# Reading a nanobody's interface with a death-on-curing toxin

The starting design is a 125-residue nanobody modelled against a Rubrobacteraceae type II toxin-antitoxin system toxin of the death-on-curing family. Structures and binding effects here are all computed estimates, and none has been measured.

Target sequence: MPPLGKKPGLPEVLFFHTVSIEQYGGSEGVRDKESLLAAIERPWQASFGQEHFVSTFERAAALMETIIRRHPFVDGNKRTATASASYLLSTFGYEIEAEQQDLEDFAVSIAVGGMDTTENSHWFERHSRKS

Starting nanobody: QVQLVESGGGLVQAGGSLRLSCAASGRTSSINVMGWFRQAPGKEREFVAAIFLLTDGTYYADSVKGRFTISRDNAKNTVYLQMNSLKPEDTAVYYCAALRLRLTGSDTRLMNFYWGQGTQVTVSS

In silico complex, binder last:
């Protein structure tokens, strides 16, 4: 049985940043802590008692988008964003299953913009399977 | 494909110590990082500690730095969490985790997580 699905917190995201830098290079460091905290909270935001993102795939997309676009780390923002989204999915029993090029294209498309969170969540839906 | 088995949990008085073990079996050659997460009753699961298997680099959550030490035994594919100066707030189910990285040269990497069954740690005052 997988552990209960839970949001990644600051310790988890910082750990994934460290993994990203250790495995793939770059400079470790948080450039903008307020942006980092905002990114971590975005998937769980609610207004008037209504959550902005309900599905796991929407929440993964919101997390990945915000880290990539707000760029809170010195380096490894795309890698950290991807790892954090993968962790979130794994706590709900999903694994990302994608060709490397498809994942790279997706992360780049998020950085460029032009698609909303719902559209990005469909990518996760198509490229995730129950584990 | 990868199985993780935790042991060493139990009941201990505040200020005491416990050592958790996590044995990995199966296709372990693709695992780059092993570590521990915990989930207290009514709380979200949180990161505790991790060790990089190639470098033995270690990382800790701020709440456990100086009290917990992660280590491993190369010969046995086993990771340990030595927990000292335990506090009631350390009471949780502790989960071993292993991270598989897809090694394909690029900026973007997939991480796949494997989870143990969990072991209960209860710290009484």
């Amino acid at each position: 049985m997988p552990p209960l699905g839970k949001k990644p917190g600051l310790p988890e995201v910082l750990f994934f940043h460290t993994v990203s830098i250790e495995q793939y290079g770059g400079s470790e460091g948080v450039r903008d802590k307020e942006s980092l905290l905002a990114a971590i909270e975005r998937p769980w935001q609610a207004s008037f008692g209504q959550e902005h993102f309900v599905s796991t795939f929407e929440r993964a997309a919101a997390l990945m988008e915000t880290i990539i676009r707000r760029h809170p780390f010195v380096d490894g923002n795309k890698r950290t964003a991807t790892a954090s989204a993968s962790y979130l999915l794994s706590t709900f029993g999903y694994e990302i299953e994608a060709e490397q090029q498809d994942l790279e294209d997706f992360a780049v498309s998020i950085a460029v913009g032009g698609m909303d969170t719902t559209e990005n969540s469909h990518w996760f839906e198509r490229h995730s399977r129950k584990s | 494909q990868v199985q993780l088995v935790e042991s060493g949990g139990g009941l201990v008085q505040a200020g005491g110590s416990l050592r958790l073990s996590c044995a990995a079996s199966g296709r372990t050659s693709s695992i780059n990082v092993m570590g521990w997460f915990r989930q207290a009753p009514g709380k979200e699961r949180e990161f505790v500690a991790a060790i990089f298997l190639l470098t033995d680099g270690t990382y800790y959550a701020d709440s456990v730095k100086g009290r917990f030490t992660i280590s491993r035994d190369n010969a046995k594919n086993t990771v340990y969490l030595q927990m000292n100066s335990l506090k009631p707030e350390d009471t949780a189910v502790y989960y071993c985790a292993a991270l598989r990285l897809r090694l394909t040269g690029s900026d973007t990497r997939l991480m796949n997580f494997y989870w143990g069954q969990g072991t209960q740690v209860t710290v009484s005052s």

Numbering runs sequentially along each chain, without an antibody scheme. The nanobody's CDR3 lies across a largely helical surface, while CDR2 and nearby framework residues cover the target helix bearing Phe15, Val19 and Glu22. Each design is compared with the parent, the best design so far.

## 1. Position 106

In CDR3, Ser106 rests against target Glu104. What does p.Ser106Asn do?

Computed binding goes down. No reliable pose emerges, so it is only an inference that the larger side chain fits poorly here.

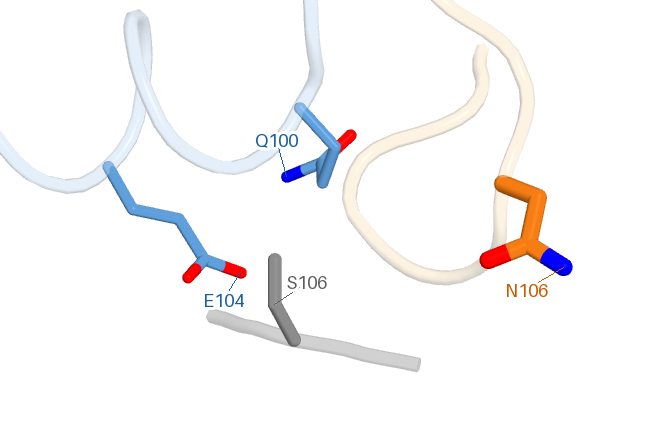
The p.Ser106Asn mutation on the parent's pose near target Gln100 and Glu104, with the old side chain gray, the new one orange and target residues blue. Dashes in these pictures mark polar contacts in a single prediction; some don't hold up in repeat predictions, and the text doesn't count them.

## 2. Position 50

Ala50 in CDR2 touches target Phe15. How does p.Ala50Val fare?

Predicted affinity is far lower, and the model cannot place the nanobody with confidence. The target's ring probably leaves little room beyond alanine's methyl group.

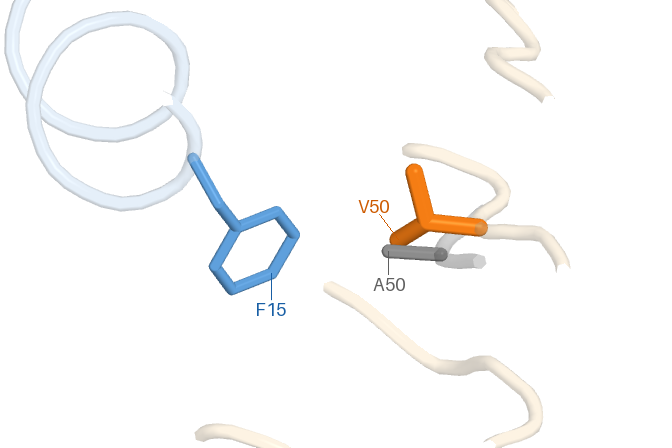
The p.Ala50Val mutation with target Phe15.

## 3. Positions 50 and 110

Ala50 meets target Phe15, and CDR3's Leu110 meets target Ile96 and Leu103. What follows from p.Ala50Trp with p.Leu110Phe?

Computed binding drops, and the pose is uncertain. Crowding at position 50 would agree with the valine result, but either larger side chain could be responsible.

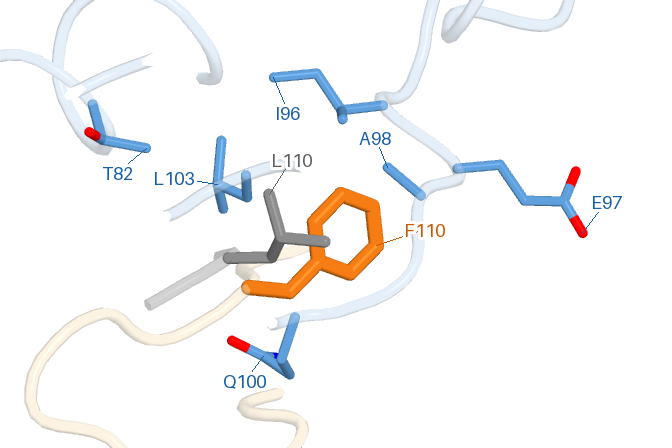
The p.Leu110Phe mutation among target residues including Ile96 and Leu103.

## 4. Positions 104 and 113

In CDR3, Thr104 hydrogen-bonds to target Gln100, and Phe113 lies against target Phe16, Tyr87 and Ser90. What happens with p.Thr104Ser and p.Phe113Leu?

Predicted affinity is lower, with no dependable pose. Both mutations trim nonpolar surface, and leucine gives up a ring among aromatic neighbours, though their effects cannot be separated.

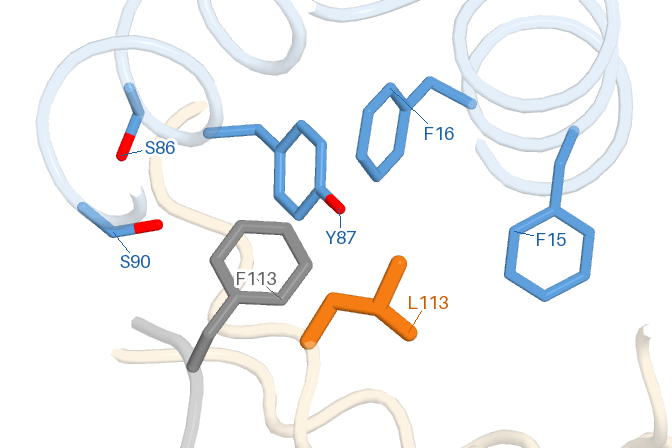
The p.Phe113Leu mutation near target Phe16, Tyr87 and Ser90.

## 5. Position 113

What if p.Phe113Tyr alone changes the ring that touches target Phe16, Tyr87 and Ser90?

Computed binding falls sharply, and no trustworthy pose remains. One added hydroxyl is the whole change, suggesting a site closely fitted to phenylalanine's shape and nonpolar edge.

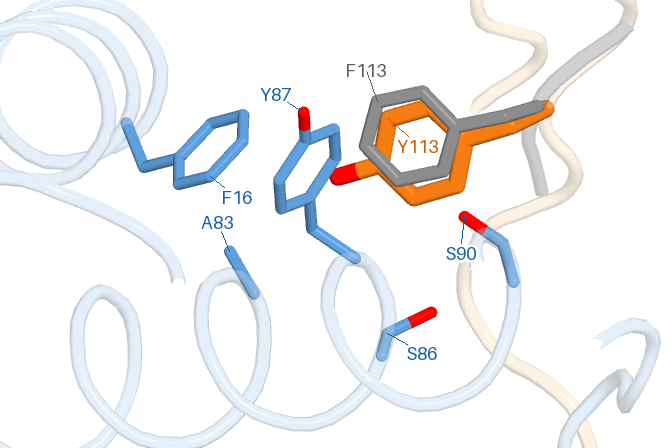
The p.Phe113Tyr mutation on the parent's pose, with target Phe16, Ala83, Tyr87 and Ser90.

## 6. Positions 57 and 109

CDR2's Gly57 has no consistent target contact, while CDR3's Arg109 leans on target Tyr24. What comes of p.Gly57Ser with p.Arg109His?

Predicted affinity is much higher, and this design becomes the parent. Ser57 just grazes target Glu22, while His109 nestles against target Ser20, Tyr24 and Arg79. A shorter, mostly neutral residue may sit more comfortably beside that target arginine, although neither mutation is tested alone.

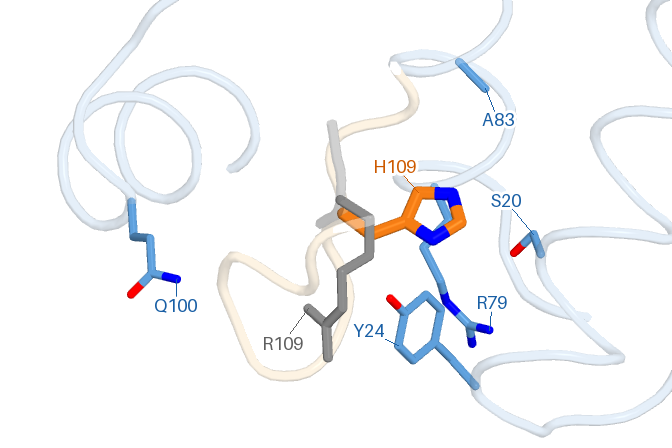
The p.Arg109His mutation with target Ser20, Tyr24 and Arg79.

## 7. Position 52

Phe52 in CDR2 covers target Val19, Glu22 and Gln23. How does p.Phe52Trp compare?

Computed binding goes down steeply. Tryptophan keeps target Val19 and Gln23 but loses Glu22, and the backbone hydrogen bond from nanobody Met111 to target Ser86 disappears. The broader ring may shift how the nanobody sits.

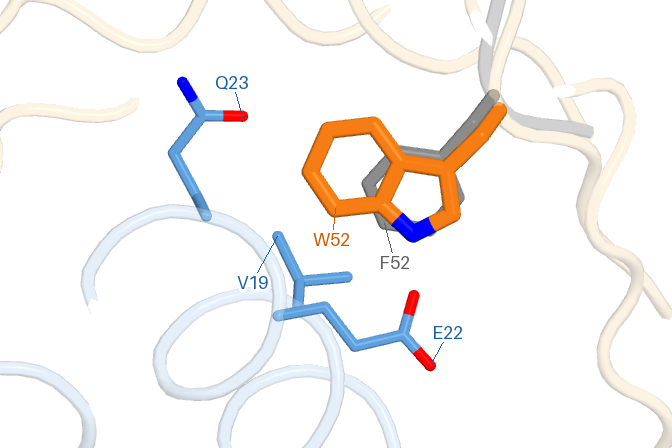
The p.Phe52Trp mutation with target Val19, Glu22 and Gln23.

## 8. Positions 107 and 112

In CDR3, Asp107 forms a salt bridge with target Lys78. Asn112 touches target Glu95 and hydrogen-bonds to the backbone of target Ile96. What do p.Asp107Leu and p.Asn112Tyr do together?

Predicted affinity is far lower. Leu107 touches target Glu104 and makes a backbone hydrogen bond with target Arg79, but cannot pair with the lysine. Tyr112 keeps only the Glu95 contact. Losing both polar side-chain links plausibly explains the decline.

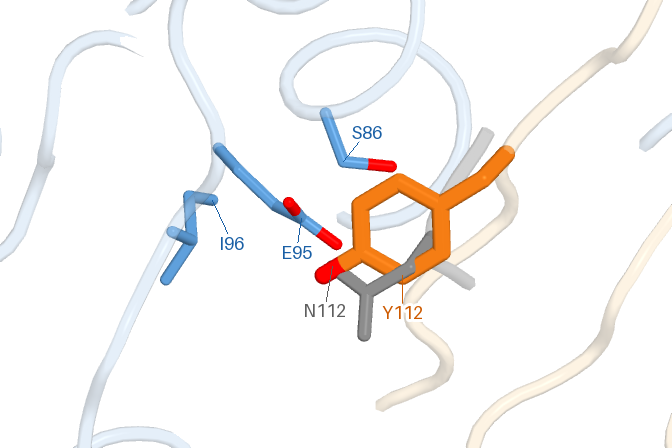
The p.Asn112Tyr mutation with target Ser86, Glu95 and Ile96.

## 9. Positions 52 and 59

Phe52 spans target Val19, Glu22 and Gln23, while CDR2's Tyr59 touches target Thr18 and hydrogen-bonds to Glu22. What is the effect of p.Phe52Tyr with p.Tyr59Ile?

Computed binding suffers a large drop. Tyr52 loses target Gln23, and Ile59 trades both old contacts for target Phe15. The enlarged ring or the missing hydrogen bond could be to blame.

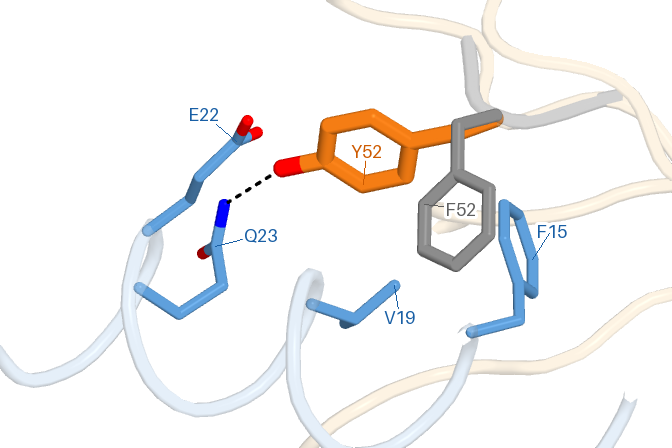
The p.Phe52Tyr mutation with target Phe15, Val19, Glu22 and Gln23.

## 10. Positions 105 and 112

CDR3's Gly105 brushes target Glu104, and Asn112 engages target Glu95 and the Ile96 backbone. Where do p.Gly105Glu and p.Asn112Val lead?

Predicted affinity is about the same, so the parent stays. Glu105 finds no lasting partner, and Val112 keeps the Glu95 contact without the hydrogen bond. New hydrogen bonds from nanobody Arg102, Ser106 and Thr108 to target Gln100 may compensate.

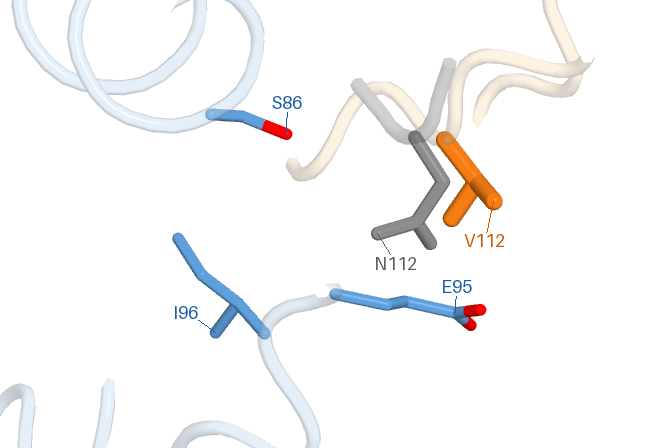
The p.Asn112Val mutation with target Ser86, Glu95 and Ile96.

## 11. Positions 109 and 110

His109 sits against target Ser20, Tyr24 and Arg79, and Leu110 against target Ile96 and Leu103. How do p.His109Arg and p.Leu110Trp fare?

Computed binding goes down by a wide margin. Arg109 now forms a salt bridge with target Glu97 but lies near the like-charged target Arg129. Trp110 touches target Thr82 and Leu103, losing Ile96. Together, these bulkier residues seem to displace the loop.

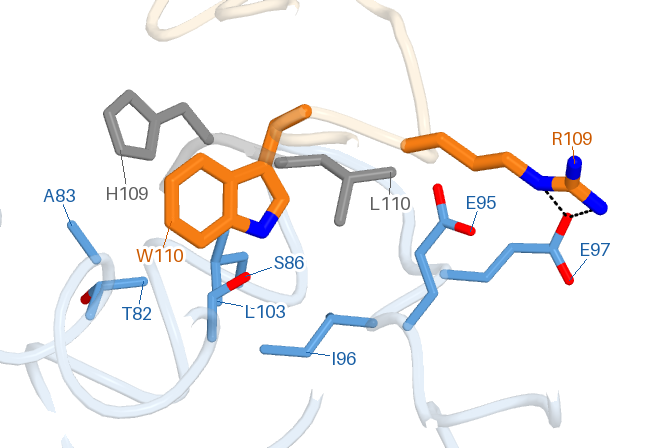
The p.His109Arg and p.Leu110Trp mutations near target Thr82, Ile96, Glu97 and Leu103.

## 12. Position 105

Gly105 makes only glancing contact with target Glu104. What does p.Gly105Asp do by itself?

Predicted affinity is higher, making this the new parent. Asp105 has no steady target contact, so the benefit looks indirect. Nanobody Arg102 gains hydrogen bonds to target Tyr24 and Gln100. Its Gln100 bond also appears in the Glu105 design, so an acidic residue here may help arrange the loop.

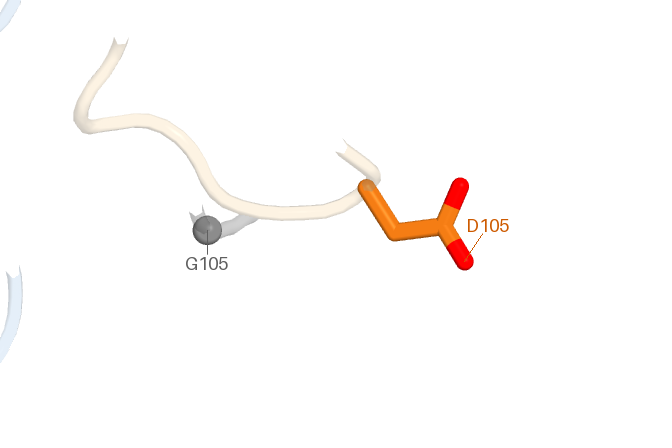
The p.Gly105Asp mutation, with no target residue close enough to draw.

## 13. Positions 32 and 109

CDR1's Asn32 skims target Gln23, and in this parent His109 rests on target Tyr24. What results from p.Asn32Tyr with p.His109Gly?

Computed binding goes up, and both mutations carry forward. Tyr32 has no consistent contact, and Gly109 lightly touches target Arg79, Thr82, Gln100 and Leu103. Nanobody Ser106 gains a backbone hydrogen bond to target Arg79. Removing a side chain may let CDR3 settle closer, though the tyrosine could also contribute.

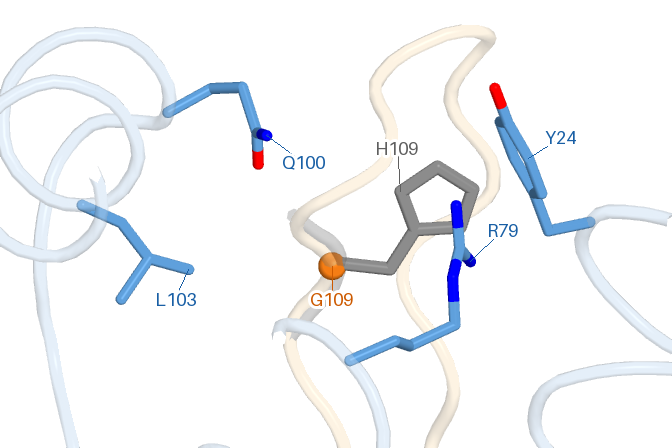
The p.His109Gly mutation with target Tyr24, Arg79, Gln100 and Leu103.

## 14. Position 99

Leu99 in CDR3 contacts target Phe15 and Val19. What about p.Leu99Met?

Predicted affinity is essentially unchanged, and the parent is kept. Methionine reaches the same two residues, suggesting that either nonpolar chain serves this patch.

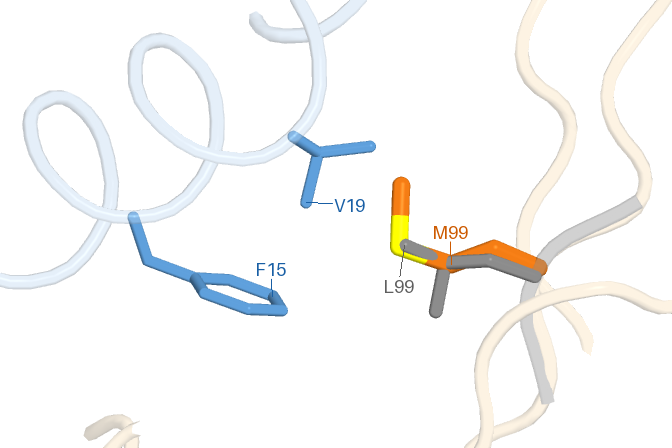
The p.Leu99Met mutation with target Phe15 and Val19.

## 15. Positions 106 and 113

Ser106 hydrogen-bonds to target Arg79 and Glu104, while Phe113 lies against target Phe16, Ser86 and Tyr87. What happens with p.Ser106Asp and p.Phe113Gln?

Computed binding plunges, leaving no reliable pose. Aspartate would put negative charge beside target Glu104, and glutamine would put a polar group in an aromatic site. Either could be costly.

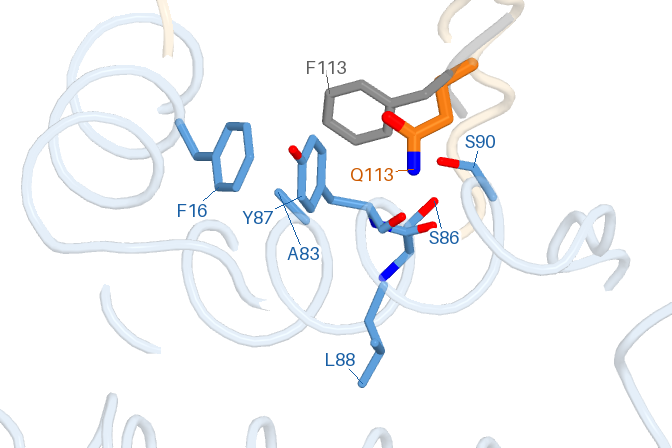
The p.Ser106Asp design's p.Phe113Gln mutation on the parent's pose, near target Phe16, Ser86 and Tyr87.

## What this target wants

Design 13 is the best overall, carrying p.Asn32Tyr, p.Gly57Ser, p.Gly105Asp and p.Arg109Gly relative to the start. Its predicted affinity is far higher, and its interface is modelled with confidence.

Final nanobody: QVQLVESGGGLVQAGGSLRLSCAASGRTSSIYVMGWFRQAPGKEREFVAAIFLLTDSTYYADSVKGRFTISRDNAKNTVYLQMNSLKPEDTAVYYCAALRLRLTDSDTGLMNFYWGQGTQVTVSS

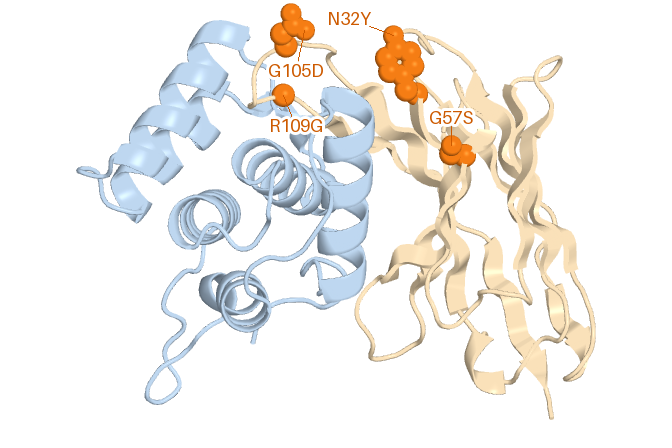
The whole final complex, with the target pale blue, the nanobody pale orange and side chains that differ from the start as orange spheres.

The predictions favor a closely fitted nonpolar core: tiny Ala50 against target Phe15, Phe52 over target Val19, and Phe113 against target Phe16 and Tyr87. Nanobody position 99 accepts leucine or methionine. Framework residues Phe37, Phe47 and Trp115 extend the contact over target Phe15 and Tyr87.

Around that core, they favor keeping nanobody Ser106 beside target Glu104, Asp107 paired with target Lys78, Leu110 on target Ile96, and Tyr59 on target Thr18, although the evidence for the last three comes from paired mutations. An aspartate at nanobody position 105 appears to help indirectly, and position 109 seems best kept small and uncharged.

The changes to avoid, by these predictions, are added bulk at nanobody positions 50, 52, 106 and probably 110, a return to arginine at 109, and replacing Phe113, even with tyrosine.